User: How does a binder grip a surface where small nonpolar patches lie among many charged side chains? My target is L-rhamnose 1-epimerase, and the binder is a 66-residue helical miniprotein.

Target: MAPTAAPRRRICFQQRIQPERIDEYRRRHAAVWPEMLEALEAAGWHNYSLFLGPDGLLIGYVETDSLDAAASRMAAHEVNARWQAEMADLFDGIDTPPDEAFVPLEEVFNLESQLAAARTDGARAGHTASSAGTALTTAGE

Starting binder: QEIPDAIVNIEMARIIHKLAKTDPEAARLYEALREARDEGGDNSEPYKEAWEKLRQIAIRVLRRQQ

The two are predicted to dock like this:
Amino acid sequence: MAPTAAPRRRICFQQRIQPERIDEYRRRHAAVWPEMLEALEAAGWHNYSLFLGPDGLLIGYVETDSLDAAASRMAAHEVNARWQAEMADLFDGIDTPPDEAFVPLEEVFNLESQLAAARTDGARAGHTASSAGTALTTAGE
Amino acid sequence: QEIPDAIVNIEMARIIHKLAKTDPEAARLYEALREARDEGGDNSEPYKEAWEKLRQIAIRVLRRQQ
């Protein structure tokens, strides 16, 4: 009856940093505490990135089983309590630890999933589609 | 009654942030925590002392909510 590991999924979320605190947020994330980095890895946060947009928009991307489960595993680490306590006043309008206030975003498109489906649906489409993928990644216009 | 450490850890971010706005002792300890981190890092003795004192405030608050 041992639990089977849930599949790793692409998860995207958003939050908002107070605009006047963006520079502090950037500085604090330029060299995150090593103990915090180890805790994130142990808690199953893979390929985890945070992106700043205009006016304090924060976008996060991570590969894990679920955002709630991954955040719950961080609760076992006192370093996470310290990190979240020091980050809390940088966010706009939240009453909870920042890692519990992220707003999940719906995935509406993934290229590799649709390519795999298209290639399974037809050998000819899959054969010719494989050489076109590189052109789609070129920004130009 | 003992409050599990995990519950205290989960609530620390919320408690410190809110208490530092209204409770002078929590505000002093929060500033001491930040100053200690900036001077000697989060493993320094002054940082650990400030954190533990804030933790005890959080436990007292959680006990009153029971």

Reply: It has to cover those patches while finding partners for any polar groups it takes out of water. All structures and binding outcomes here are predictions, with no measurements behind them. Each round compares one change to the binder with the parent sequence, the best design so far.

User: If we change Trp51 to Asp, do we lose affinity?

Reply: Yes, predicted affinity falls. From helix 3, Trp51 hydrogen-bonds to the target's Glu78 and rests against its Ala81, Arg82 and Ala85. With Asp, no reliable binding arrangement emerges, probably because a short carboxylate supplies neither the donor nor the broad surface.

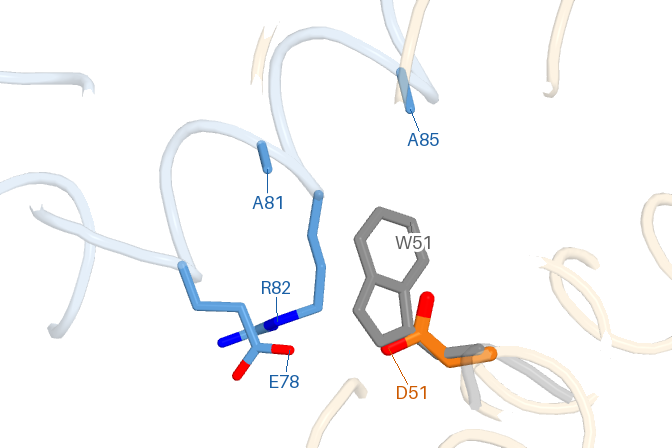
Trp51 (gray) to Asp (orange), overlaid on the parent's pose, with target Glu78, Ala81, Arg82 and Ala85 in blue. Each close-up shows one of several predicted models, with close polar atoms joined by dashes; the text goes by what most predictions agree on, which may be fewer bonds.

User: Summarise what Ala6 to Val does to binding.

Reply: Predicted binding is essentially unaltered, so Ala stays. This helix 1 position seems peripheral: Ala grazes target Ala75, and Val merely brushes target Ala76.

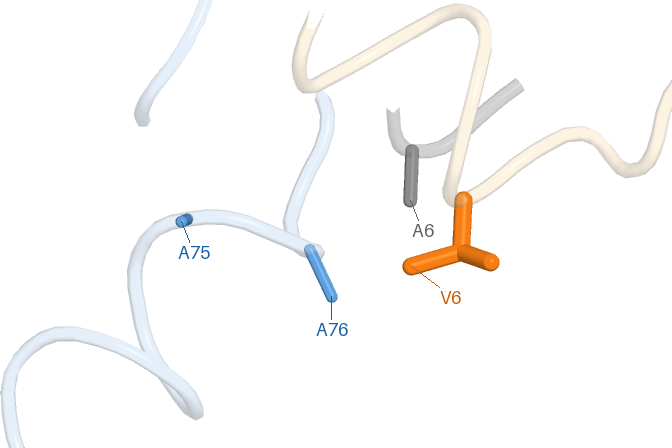
Ala6 to Val, beside target Ala75 and Ala76.

User: How does Trp51 to Tyr compare with the parent sequence?

Reply: It falls far short in predicted affinity, and its placement is uncertain. Tyr is aromatic and can donate a hydrogen bond, but its geometry may not let it both reach target Glu78 and cover the adjoining patch.

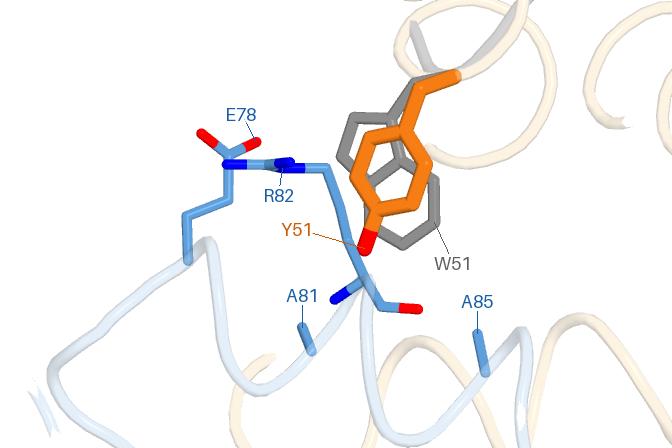
Trp51 to Tyr, overlaid on the parent's pose, with target Glu78, Ala81, Arg82 and Ala85.

User: Does Asn9 to Glu give the target a stronger partner?

Reply: No, a far weaker one is predicted. Asn9, on helix 1, lies against target Ala81, whereas the variant has no dependable pose. A new negative charge near target Glu78 may be responsible.

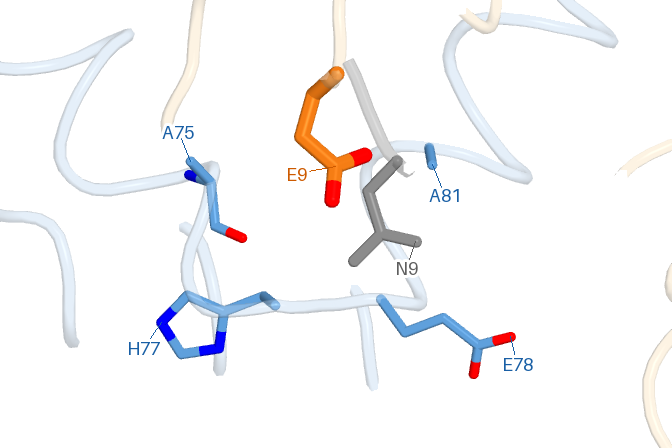
Asn9 to Glu, with target Ala75, His77, Glu78 and Ala81.

User: Give a verdict on Met12 to Val: tighter, looser or the same?

Reply: About the same, as modelled, so Met stays. On helix 1, Met12 skims target Ala81 and Ala85, while Val makes no lasting contact. Binder Ala13 replaces Asn9 against Ala81, and binder Arg55 gains a salt bridge to target Glu78.

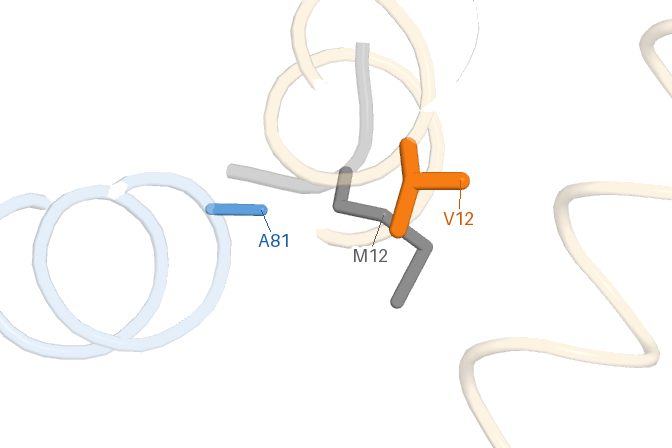
Met12 to Val, near target Ala81.

User: Explain whether Tyr47 to Gln gains or loses affinity.

Reply: It loses much of its predicted affinity. Tyr47, on helix 3, leans on target Arg82 and hydrogen-bonds to target Glu86. The variant cannot be placed reliably, suggesting that a flexible amide is a poor substitute for the ring and its hydroxyl.

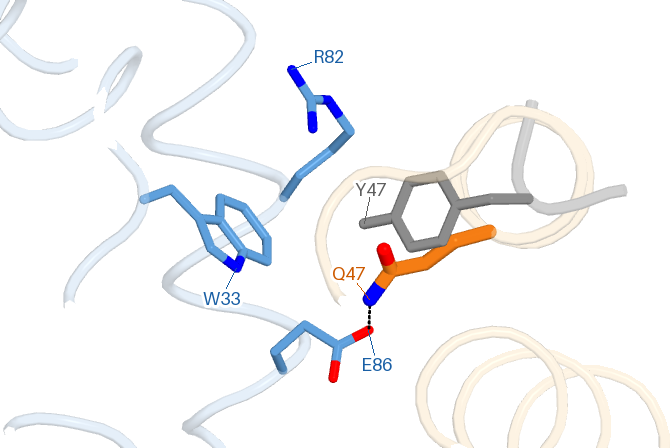
Tyr47 to Gln, with target Trp33, Arg82 and Glu86.

User: If we change Trp51 to Met, do we lose affinity?

Reply: Yes, computed affinity falls steeply, leaving no convincing pose. Met is nonpolar but lacks the flat ring and the donor for target Glu78, so hydrophobicity alone seems insufficient.

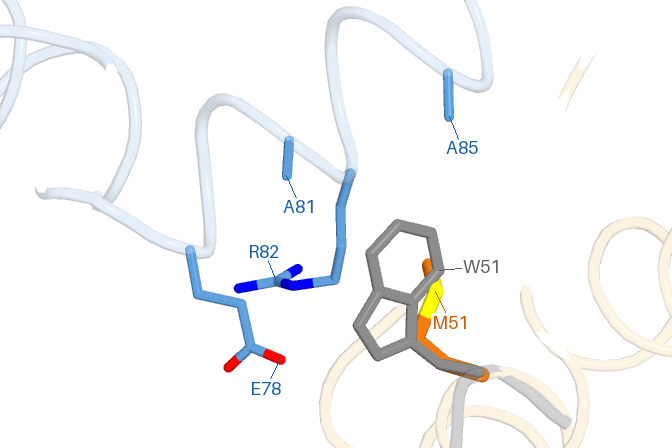
Trp51 to Met, overlaid on the parent's pose, with target Glu78, Ala81, Arg82 and Ala85.

User: Summarise the effect of Trp51 to Phe.

Reply: Predicted binding is greatly reduced, with no settled placement. Phe keeps an aromatic face, but a smaller one, and cannot donate the hydrogen bond to target Glu78. Either loss could matter.

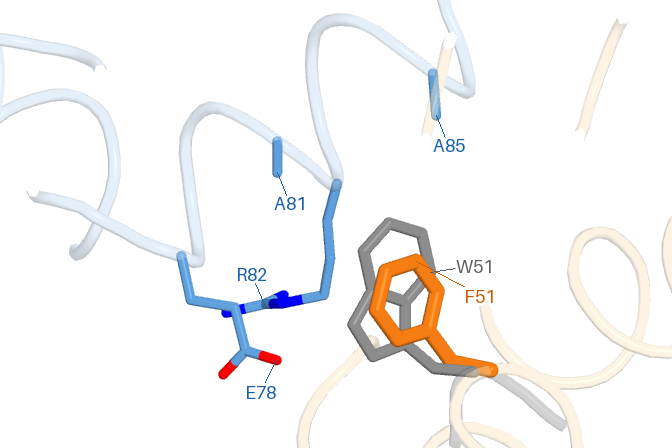
Trp51 to Phe, overlaid on the parent's pose, with target Glu78, Ala81, Arg82 and Ala85.

User: How does Met12 to Glu compare with the parent sequence?

Reply: It falls far short in modelled affinity and lacks a trustworthy pose. Since Val is tolerated, losing Met's light contacts is an unlikely cause. More plausibly, a carboxylate is costly to bury beside target Ala81.

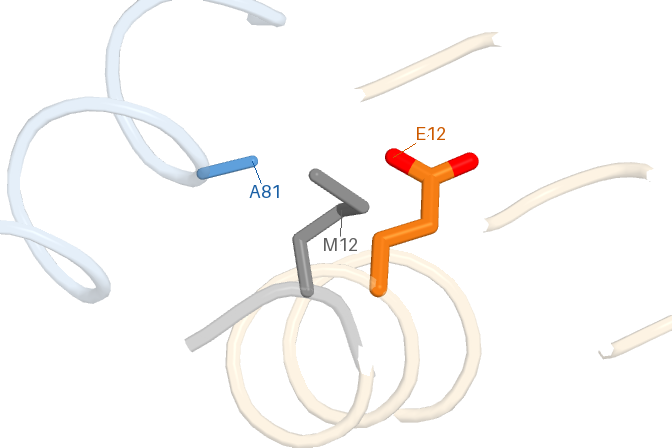
Met12 to Glu, near target Ala81.

User: Does Ile10 to Arg make a stronger partner?

Reply: Yes, a much stronger one is predicted, and it becomes the parent sequence. Both residues sit on helix 1 against target Ala75, but Arg adds a hydrogen bond between their backbones. Binder Met12 replaces Asn9 against target Ala81, and binder Tyr30 meets target Ala85. The helix may seat better, and positive charge may suit nearby target Glu100.

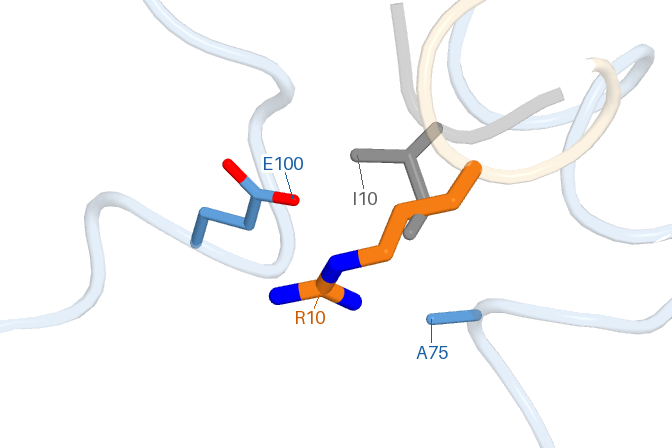
Ile10 to Arg, with target Ala75 and Glu100.

User: Is Ala6 to Trp tighter, looser or the same?

Reply: Looser, by prediction. Ala6 now nestles against target Ala76, which Trp only grazes. The extra bulk apparently finds no pocket to fill.

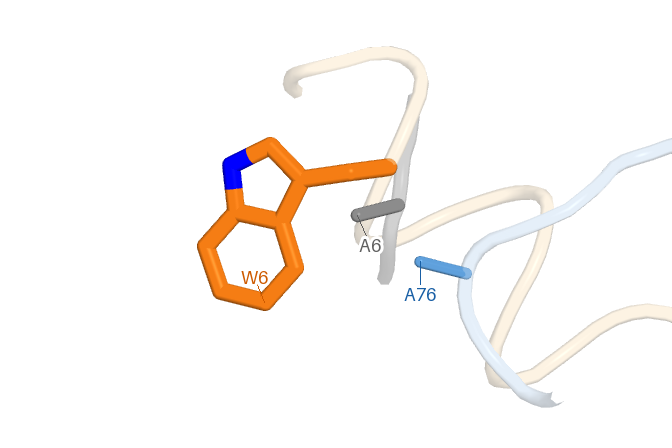
Ala6 to Trp, beside target Ala76.

User: Does Arg34 to Asp gain or lose affinity?

Reply: It loses predicted affinity. Arg34, on helix 2, sits near the target's Arg21 but forms salt bridges with its Glu24 and Asp89. Asp gives up both and approaches target Glu86, another acid, which probably outweighs new packing elsewhere.

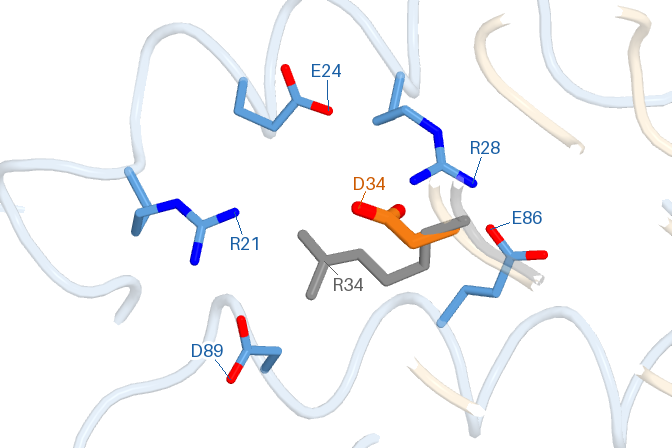
Arg34 to Asp, with target Arg21, Glu24, Arg28, Glu86 and Asp89.

User: If we change Trp51 to Val, do we lose affinity?

Reply: Yes, predicted affinity drops sharply, and no clear pose remains. Short, branched Val presumably cannot span the patch from target Glu78 to Ala85 as the indole does.

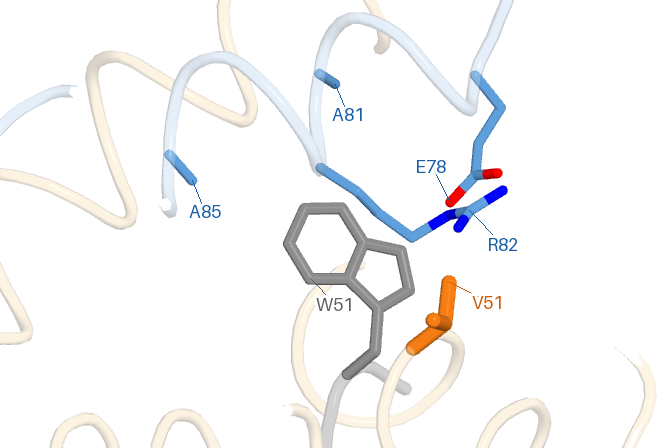
Trp51 to Val, overlaid on the parent's pose, with target Glu78, Ala81, Arg82 and Ala85.

User: Summarise the consequence of Arg14 to Phe.

Reply: Modelled binding is greatly reduced. Both side chains reach target Pro97 from helix 1, but Phe forfeits the salt bridge to target Glu100, probably the main cost. Binder Asn9 also loses a hydrogen bond to the backbone of target Ala76, and binder Tyr30 stops packing against target Asp89.

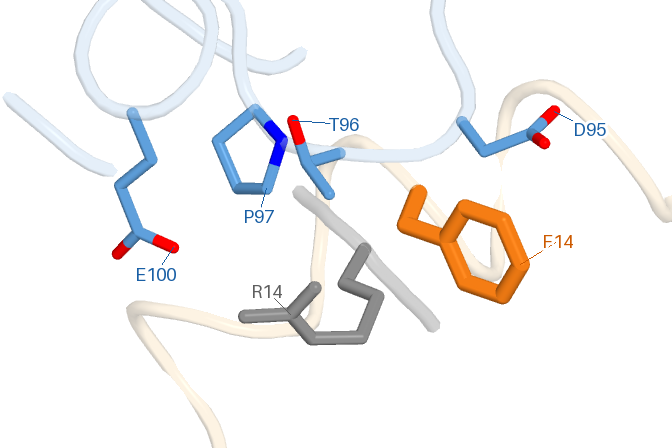
Arg14 to Phe, with target Asp95, Thr96, Pro97 and Glu100.

User: How does Asp42 to Pro compare with the parent sequence?

Reply: It outperforms the parent in predicted affinity and is carried forward. This loop residue stays against target Trp33 but loses its salt bridge to target Arg82, while binder Asn9 and Arg10 shift partners. The contacts do not readily explain the gain, though Pro may stiffen the loop in a useful shape.

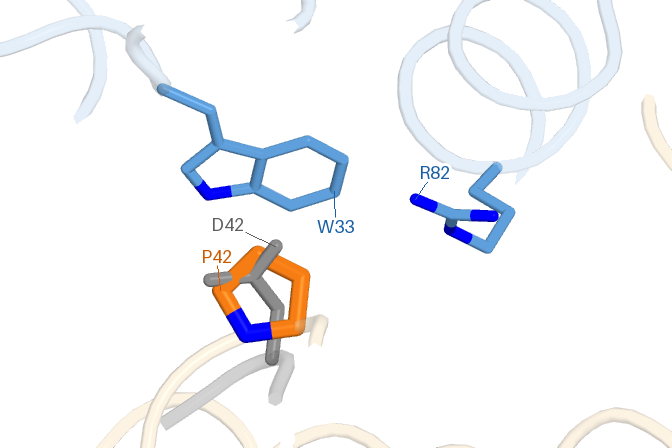
Asp42 to Pro, with target Trp33 and Arg82.

User: Does Ala20 to Arg give the target a stronger partner?

Reply: Yes, a stronger one by prediction, so the change is kept. Ala20, on helix 1, has no consistent contact, whereas Arg lies against target Asp89 and forms a salt bridge with it. That reach plausibly explains the gain, even though binder Arg10 leaves target Pro97 and Glu100 for Ala75.

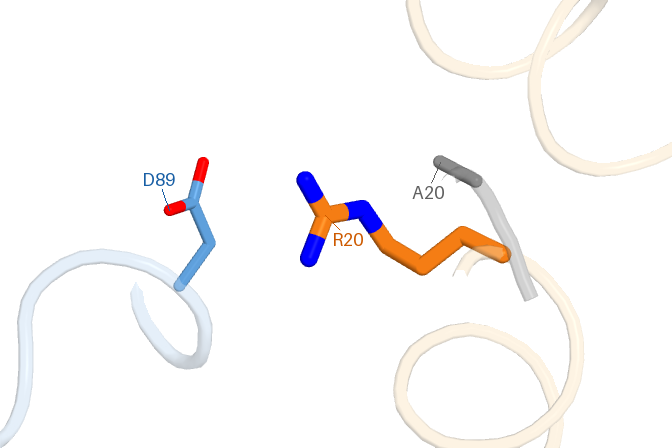
Ala20 to Arg, beside target Asp89.

User: Give a verdict on His17 to Asp: tighter, looser or the same?

Reply: Looser, as computed. His17, on helix 1, touches target Ala88 and hydrogen-bonds to the backbone of target Ile94. Asp keeps the first contact, loses the bond and sits near target Asp92, where repulsion is likely. A new salt bridge from binder Arg20 to Asp92 apparently does not compensate.

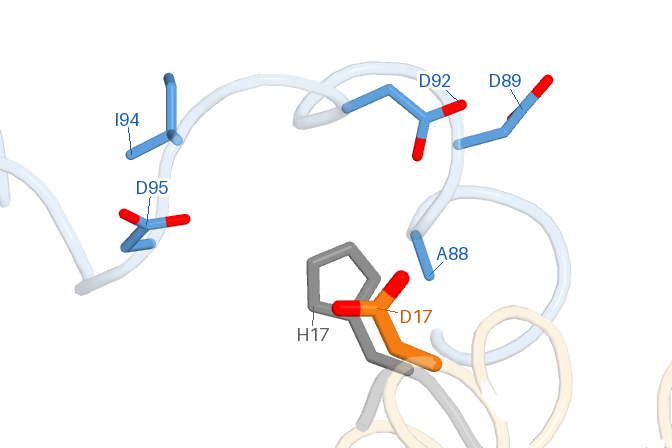
His17 to Asp, with target Ala88, Asp89, Asp92, Ile94 and Asp95.

User: Which design is best overall?

Reply: The one combining Ile10 to Arg, Asp42 to Pro and Ala20 to Arg. It is predicted to bind far better than the start, with a confidently modelled interface.

Its sequence: QEIPDAIVNREMARIIHKLRKTDPEAARLYEALREARDEGGPNSEPYKEAWEKLRQIAIRVLRRQQ

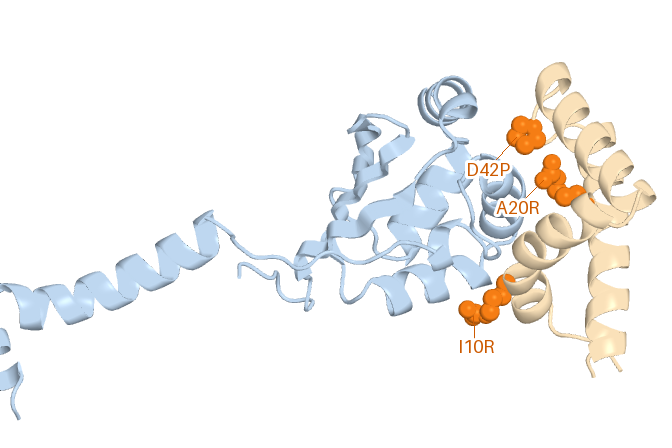
The final complex, with the target pale blue, the binder pale orange and the side chains that differ from the start as orange spheres.

User: What does this target want from a binder?

Reply: The predictions favor two aromatic anchors that both pack and hydrogen-bond: Trp51 over the target's Glu78, Ala81, Arg82 and Ala85, and Tyr47 against its Arg82 and Glu86. Every replacement tried for Trp51 fares worse, even the aromatic ones.

Around them, they favor Arg at binder positions 14, 20 and 34, facing target Glu100, Asp89 and Glu24 respectively, and at position 10 against target Ala75. Binder His17 supplies a hydrogen bond to the target's backbone, and Pro42 suits the binder loop beside target Trp33.

They disfavor acidic side chains at binder positions 9, 12, 17 and 34, a bulky ring at position 6, and trading the charge at position 14 for nonpolar contact alone.